A phenylalanine sits on a helical face of the target, a SnoaL-like domain-containing protein. With a neighbouring proline, alanine and leucine, it forms a small hydrophobic patch among charged side chains. The binder is an antibody Fv, numbered sequentially along each chain. All structures and binding effects described here are computed, not measured.

Target sequence: MTTELMEKAVRYLRRVESFDFPGMRAMCTHTATVWHNDGTGEQTIDENLEQLERMSGGGGAVALRYDITRQFQKPDEVLQQHVLHITLPDGSGAELPVAMYFRFRDGLIDRIEEYATMVRPEGGAVRDAG

Starting design: VH: EVQLVQSGAEVKKPGSSVKVSCKASGGSFDDYAISWVRQAPGQGLEWMGVIIPENDARNYAQKFQGRVTITADESTSTAYMELSSLRSEDTAVYYCARGLDEETPFTFPYWGQGTLVTVSS VL: NFMLTQPHSVSESPGKTVTISCTRSSGRIGFGYVQWYQQRPGSAPTTVIYENKKRPSGVPDRFSGSIDSSSNSASLTISGLKTEDEADYYCQSYSYKKETYVFGGGTKLTVL

Predicted structure:
């Protein structure tokens, strides 16, 4: 198996870290969806990007960093484990262990499934980094 | 350096068809999007359709659905656009344009020189 | 599907700066790459900006692109305006919903 899809999964997350919205969107199919284990159901990729844009908004931007720990690949799927580090404008933060599935169609992301522990960091109100 | 060279001008009668060619050189052909864009006299640019030659993926603007056929010949690095049931309002310069790379096929940095198609009785 | 709206014409004197806007009617301008094409009379279009702000080789750095999320628009800015910049300018983006390419109506730039 090639590592091409695993490299694409990492590239997507680096674009998330930089809030590169057109770069993120360009990696996804027109019907791409995002699902979270928080019970809120399905999002379209555009709804997910709008949520991320709100997190990046204002003069006090949230900082995101993905520390990739493990990856596994099937022909059209990548399973990735990582820790998401969130730093709020006041310097407080959270670390979220995450399992994330990327499903691909024709080399583009067609679905992202995120399994994260819901954490309430002290001094901050971070529910889900998406 | 990527170059796109199109076939020469054509004069056609209403009701007929035209097939314009676009030969690519100076790079890969198969995995880059080739779009066709037209411009009627004094008007703006109008996207007609796209092909990705590697997998023969095609998509057409709704306005041209049923009248346009876009094809590619990988062996000659040439894309084609055929427009049928021509009307006088199809008089335009027809351009081919090529995408930047396979990861961002939505960008067209390279354009052919244009092919004038005149539809008149 | 969305439309890209450009002013019909703009004019400015040599040496000055002009900005051409490109407003998207629905969906977010910032969620897709925007391209800008220059077309001189009688010539094929050429790309002056791609992927919002990148310049192809040979395009002077006095051409710049930007995105404004609050107005849902893209802008092409040409500083140090020269008479050779007199042309039609088109913005373009991609519609993921319809899987189509969308061009703005074009802006005629006159350099007085």

Binder residues are marked VH or VL throughout. At the start, VL Phe31 lies against target Phe21, Leu49, Glu50 and Glu53, and VL Tyr33 against Pro22. VL Tyr96 touches target Arg25 and His30, and VL Glu99 hydrogen-bonds to that histidine. Salt bridges join VL Arg28 to target Glu53 and VH Glu103 to target Arg11. Each step edits the best design so far, called the reference, and is compared with it.

## Step 1: VL 30 and 96

The variant with VL Gly30 to His and VL Tyr96 to Arg is predicted to be a far worse binder than the reference. The glycine only grazes target Phe21 and Pro22, while the tyrosine rests on Arg25 and His30. The variant cannot be placed reliably, and this step does not separate the edits.

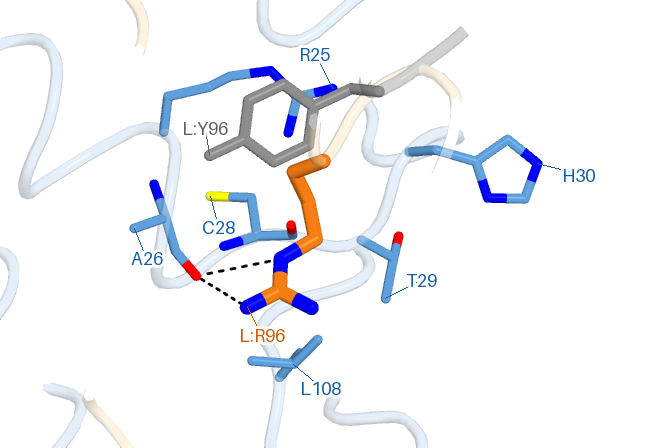
VL Tyr96 to Arg, with the old side chain gray, the new one orange, and target residues including Arg25 and His30 blue. Only one of the repeated predictions is pictured each time, with dashes for its possible hydrogen bonds; the description keeps to bonds found in a majority of the models.

## Step 2: VL 28 and 96

If VL Arg28 to Leu and VL Tyr96 to Trp are applied, predicted binding goes down. Leucine touches target Glu53 but cannot form the salt bridge, and tryptophan keeps Arg25 while trading His30 for Ala26. The lost charge pair may outweigh a new hydrogen bond from VL Tyr33 to target Asp20, though either edit could be responsible.

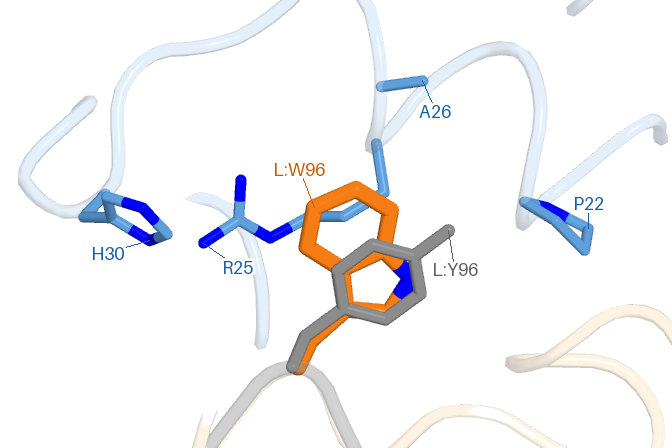
VL Tyr96 to Trp beside target Pro22, Arg25, Ala26 and His30.

## Step 3: VL 96

What VL Tyr96 to Arg alone does to modelled binding is reduce it sharply. No dependable pose emerges, but replacing a ring that lies on target Arg25 with another positive charge plausibly causes repulsion. This edit would suffice to explain step 1.

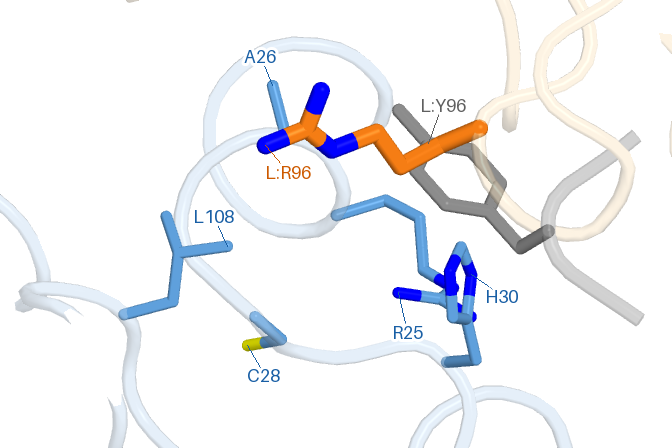
VL Tyr96 to Arg near target Arg25, Ala26 and His30.

## Step 4: VL 28 and 33

Together, VL Arg28 to Ile and VL Tyr33 to His are expected to weaken the complex greatly. The first removes the charge paired with target Glu53, and the second shrinks the ring on Pro22. Both may matter, but the variant's contacts are too uncertain to tell.

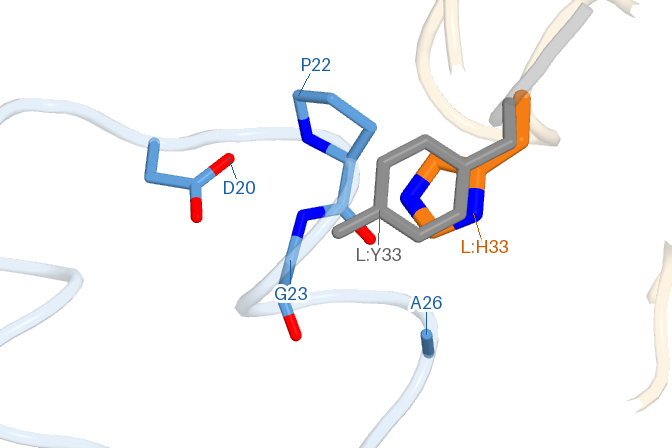
VL Tyr33 to His, overlaid on the earlier pose, with target Asp20, Pro22, Gly23 and Ala26.

## Step 5: VL 96

Where VL Tyr96 to His is made, predicted affinity climbs, and the variant becomes the reference. The smaller ring stays on target Arg25 and touches Ala26 instead of His30, while VL Ser69 gains a hydrogen bond to target Glu53. Lost are the VH Glu103 salt bridge, the VL Glu99 hydrogen bond and the VL Phe31 contact with Glu53. A compact, mostly neutral ring may fit better, although the contacts alone do not explain the gain.

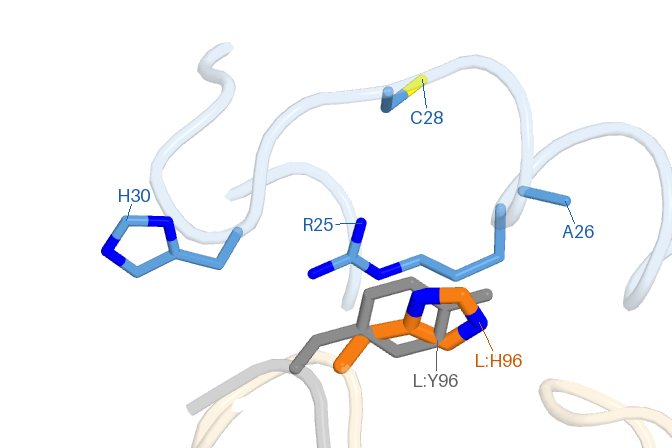
VL Tyr96 to His beside target Arg25, Ala26, Cys28 and His30.

## Step 6: VL 99

When VL Glu99 to His is introduced, computed binding declines steeply. The glutamate lies against target His30, whereas the variant has no trustworthy placement. An acid may suit that histidine better than a second imidazole does.

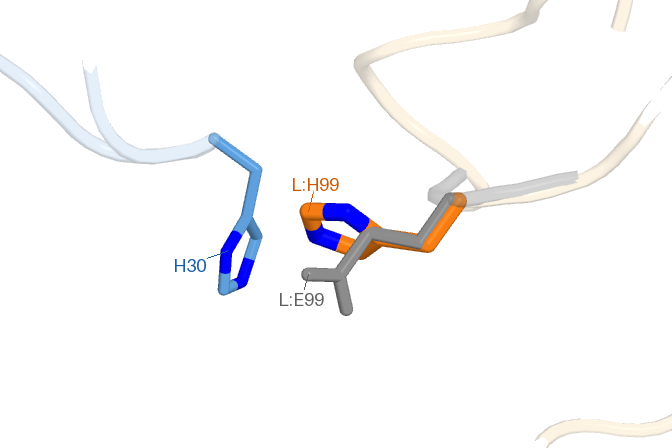
VL Glu99 to His, overlaid on the earlier pose, with target His30.

## Step 7: VL 31

The VL Phe31 to Tyr variant is predicted to bind about as well as the reference, and is not kept. Tyrosine retains the packing, reaches target Arg25, and hydrogen-bonds to Glu53 and the backbone of Leu49 and Glu50. Losses elsewhere may cancel this, as VL Tyr33, VL Ser69 and VL His96 let go of target Gly23, Glu53 and Ala26, respectively.

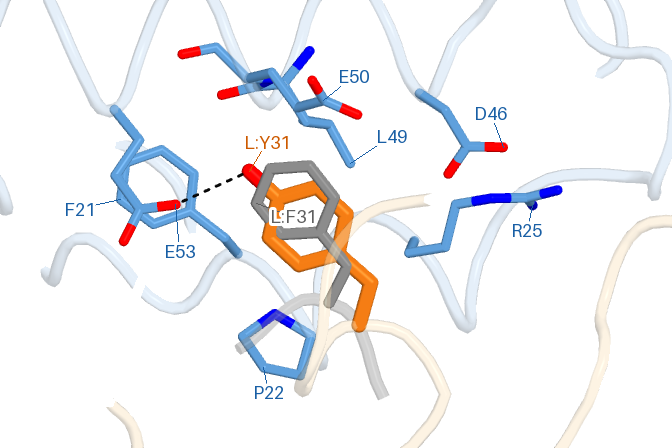
VL Phe31 to Tyr among target Phe21, Arg25, Leu49, Glu50 and Glu53.

## Step 8: VL 31 and 96

If VL Phe31 to Trp and VL His96 to Gln are applied, predicted binding drops a long way. One edit enlarges the ring on target Phe21, Leu49 and Glu50, and the other removes the ring on Arg25 and Ala26. No credible structure results, and neither edit can be singled out.

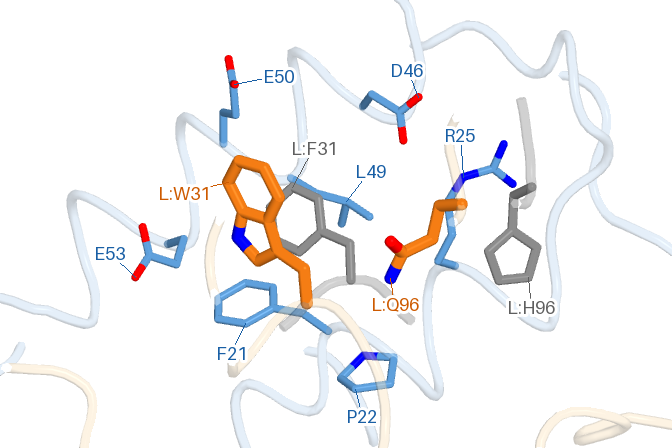
VL Phe31 to Trp and VL His96 to Gln, with target Phe21, Arg25, Leu49 and Glu50.

## Step 9: VL 33

The effect of VL Tyr33 to Asn is to reduce modelled binding severely. Tyrosine covers target Pro22 and Gly23, and aromatic rings generally stack well on proline. A short polar amide probably cannot supply that surface, though its position is unresolved.

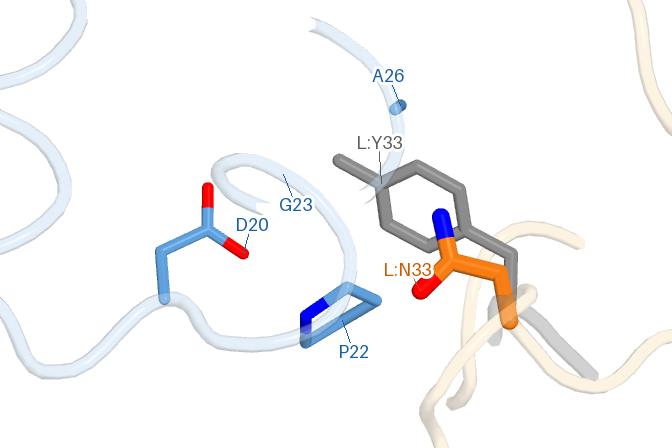
VL Tyr33 to Asn, overlaid on the earlier pose, near target Pro22 and Gly23.

## Step 10: VL 28

VL Arg28 to Tyr is expected to weaken the complex greatly. Arginine touches target Glu50 and pairs with Glu53, whereas tyrosine merely lies against Phe21 and Glu53. VL Tyr33 also loses target Gly23. Packing appears to be a poor substitute for charge beside these acids.

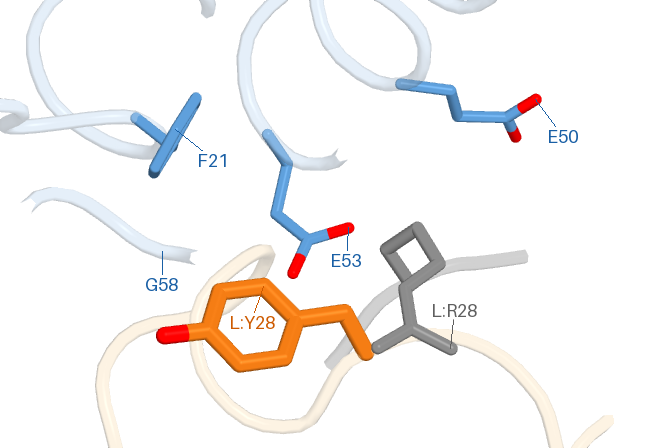
VL Arg28 to Tyr beside target Phe21, Glu50 and Glu53.

## Step 11: VH 106 and VL 30

Where VH Phe106 to Trp and VL Gly30 to Arg are made, predicted affinity falls. Either VH ring touches target Ala26. The arginine adds a salt bridge to target Glu53, and VH Glu103 regains its bridge to Arg11. These gains do not explain the result; the cost may lie in the larger ring or in losing glycine's backbone freedom.

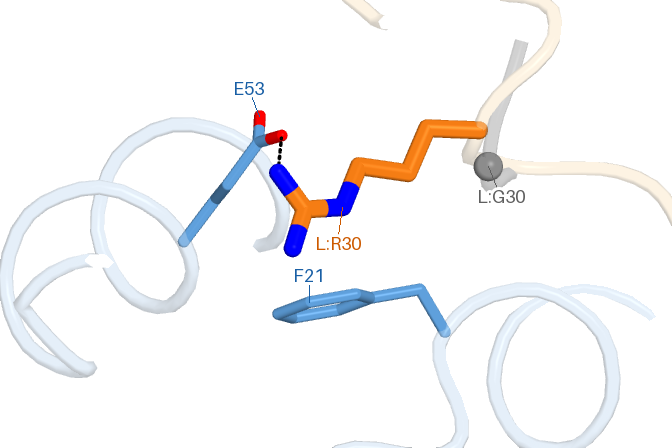
VL Gly30 to Arg with target Phe21 and Glu53.

## Step 12: VL 32

When VL Gly32 to Arg is introduced, computed binding declines. Glycine just brushes target Pro22, while arginine pairs with Asp46 but comes close to Arg25. VL Ser69 and VL His96 lose target Glu53 and Ala26, respectively. These losses and the like charge may outweigh the gains, which include the restored VH Glu103 salt bridge.

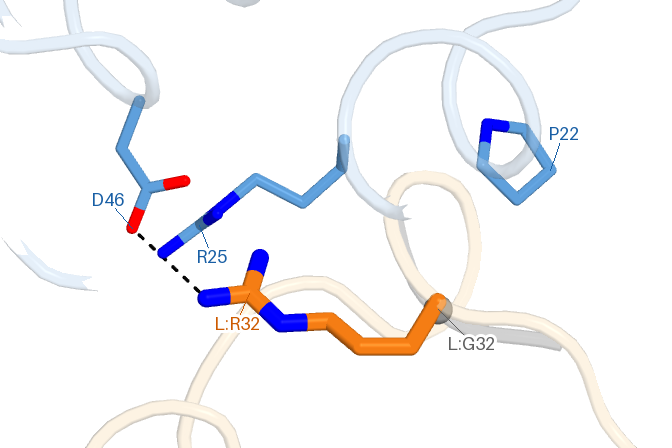
VL Gly32 to Arg with target Pro22, Arg25 and Asp46.

## Step 13: VL 31 and 33

The variant with VL Phe31 to Trp and VL Tyr33 to Phe is predicted to be a better binder than the reference, and replaces it. Tryptophan adds target Pro22 to the existing packing, and phenylalanine keeps Pro22 while exchanging Gly23 for Ala26. VL Arg28 gains a salt bridge to target Glu50, and VL Glu99 recovers its hydrogen bond, although VL Ser69 loses its own.

Fuller coverage of the hydrophobic patch is a likely explanation, with credit belonging to the pair. Since tryptophan is accepted here, glutamine becomes the likelier cause in step 8.

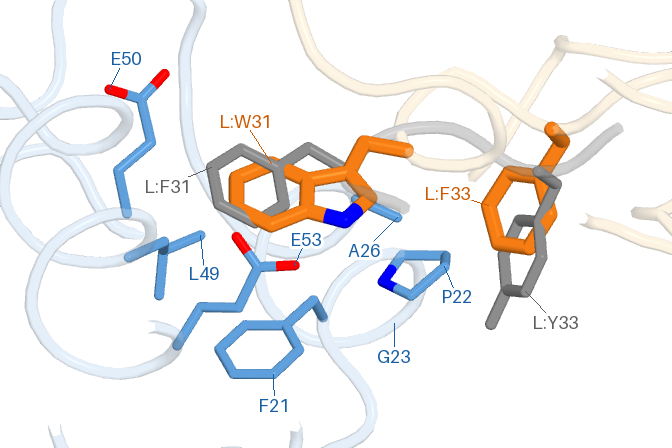
VL Phe31 to Trp and VL Tyr33 to Phe, with target Phe21, Pro22, Ala26, Leu49 and Glu50.

## Step 14: VL 30

If VL Gly30 to Lys is applied, predicted binding goes down sharply. Glycine scarcely meets target Pro22, and the variant cannot be positioned with confidence, so contacts offer no explanation. The loop may need a backbone conformation that glycine adopts most easily.

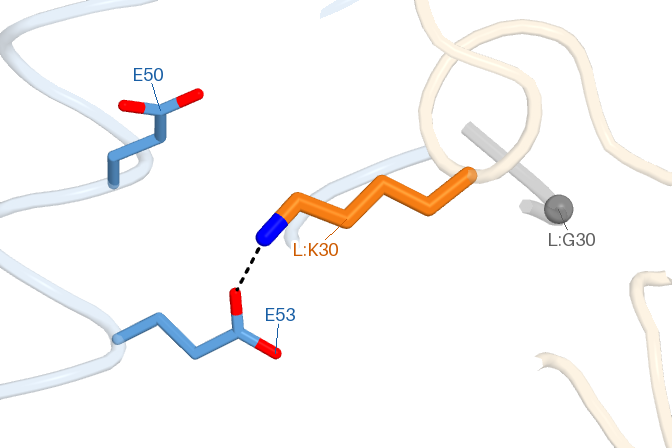
VL Gly30 to Lys with target Glu50 and Glu53.

## Step 15: VH 55 and VL 31

What VH Asn55 to Tyr and VL Trp31 to Phe do to modelled binding is reduce it greatly. The asparagine has no stable target contact, whereas the tryptophan spans target Phe21, Pro22, Leu49 and Glu50. A smaller ring may cover less, but the pose is uncertain and either edit could be the cause.

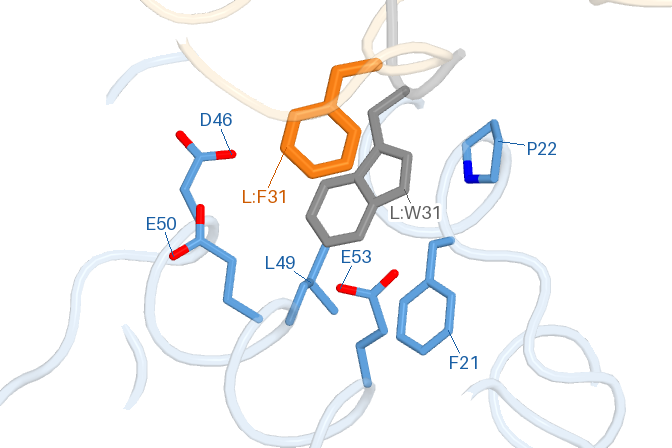
VL Trp31 to Phe, overlaid on the earlier pose, near target Phe21, Pro22, Leu49 and Glu50.

## Step 16: VH 55 and 104

VH Asn55 to Tyr with VH Thr104 to Tyr is expected to weaken the complex severely. Neither original residue holds a steady contact. VH Tyr55 now meets target Asp106, while VH Tyr104 hydrogen-bonds to target Arg15 and touches Gly23 and Ala26. VH Glu103 also pairs with target Arg11 and Arg15. The added contacts leave the decline unexplained; VH Tyr55, shared with step 15, is a suspect but is never tested alone.

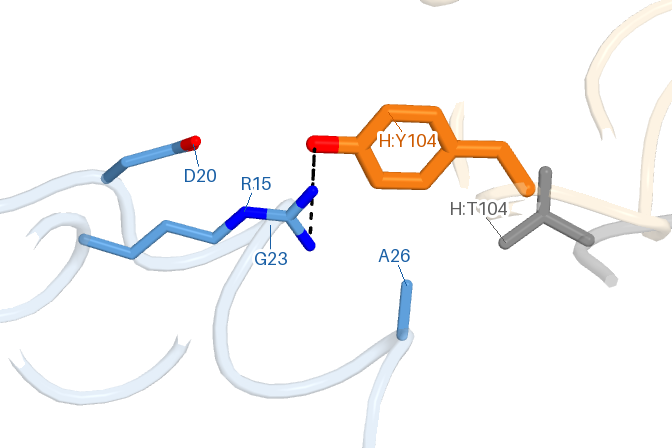
VH Thr104 to Tyr with target Arg15, Asp20, Gly23 and Ala26.

## The resulting design

The best design is that of step 13, carrying VL Phe31 to Trp, VL Tyr33 to Phe and VL Tyr96 to His. It is predicted to bind far better than the start, with moderate confidence in the modelled interface.

Final design: VH: EVQLVQSGAEVKKPGSSVKVSCKASGGSFDDYAISWVRQAPGQGLEWMGVIIPENDARNYAQKFQGRVTITADESTSTAYMELSSLRSEDTAVYYCARGLDEETPFTFPYWGQGTLVTVSS VL: NFMLTQPHSVSESPGKTVTISCTRSSGRIGWGFVQWYQQRPGSAPTTVIYENKKRPSGVPDRFSGSIDSSSNSASLTISGLKTEDEADYYCQSYSHKKETYVFGGGTKLTVL

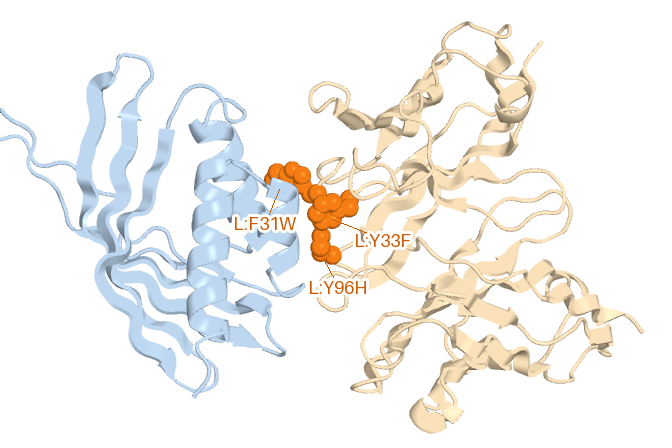
The final complex, with the target pale blue, the binder pale orange, and side chains that differ from the start as orange spheres.

The predictions favor an interface carried by CDR-L1 and CDR-L3. At its centre are aromatic rings at VL 31 and VL 33, best as tryptophan and phenylalanine together, over target Phe21, Pro22, Ala26 and Leu49, with VH Phe106 also on Ala26. Around these they favor arginine at VL 28 for target Glu50 and Glu53, a compact histidine at VL 96 against target Arg25, and glutamate at VL 99 for target His30.

They disfavor positive charge near target Arg25, small polar side chains at VL 33, and large ones in place of the glycines at VL 30 and VL 32. Bulkier VH residues, tried only in combination, bring no predicted benefit even where they add contacts.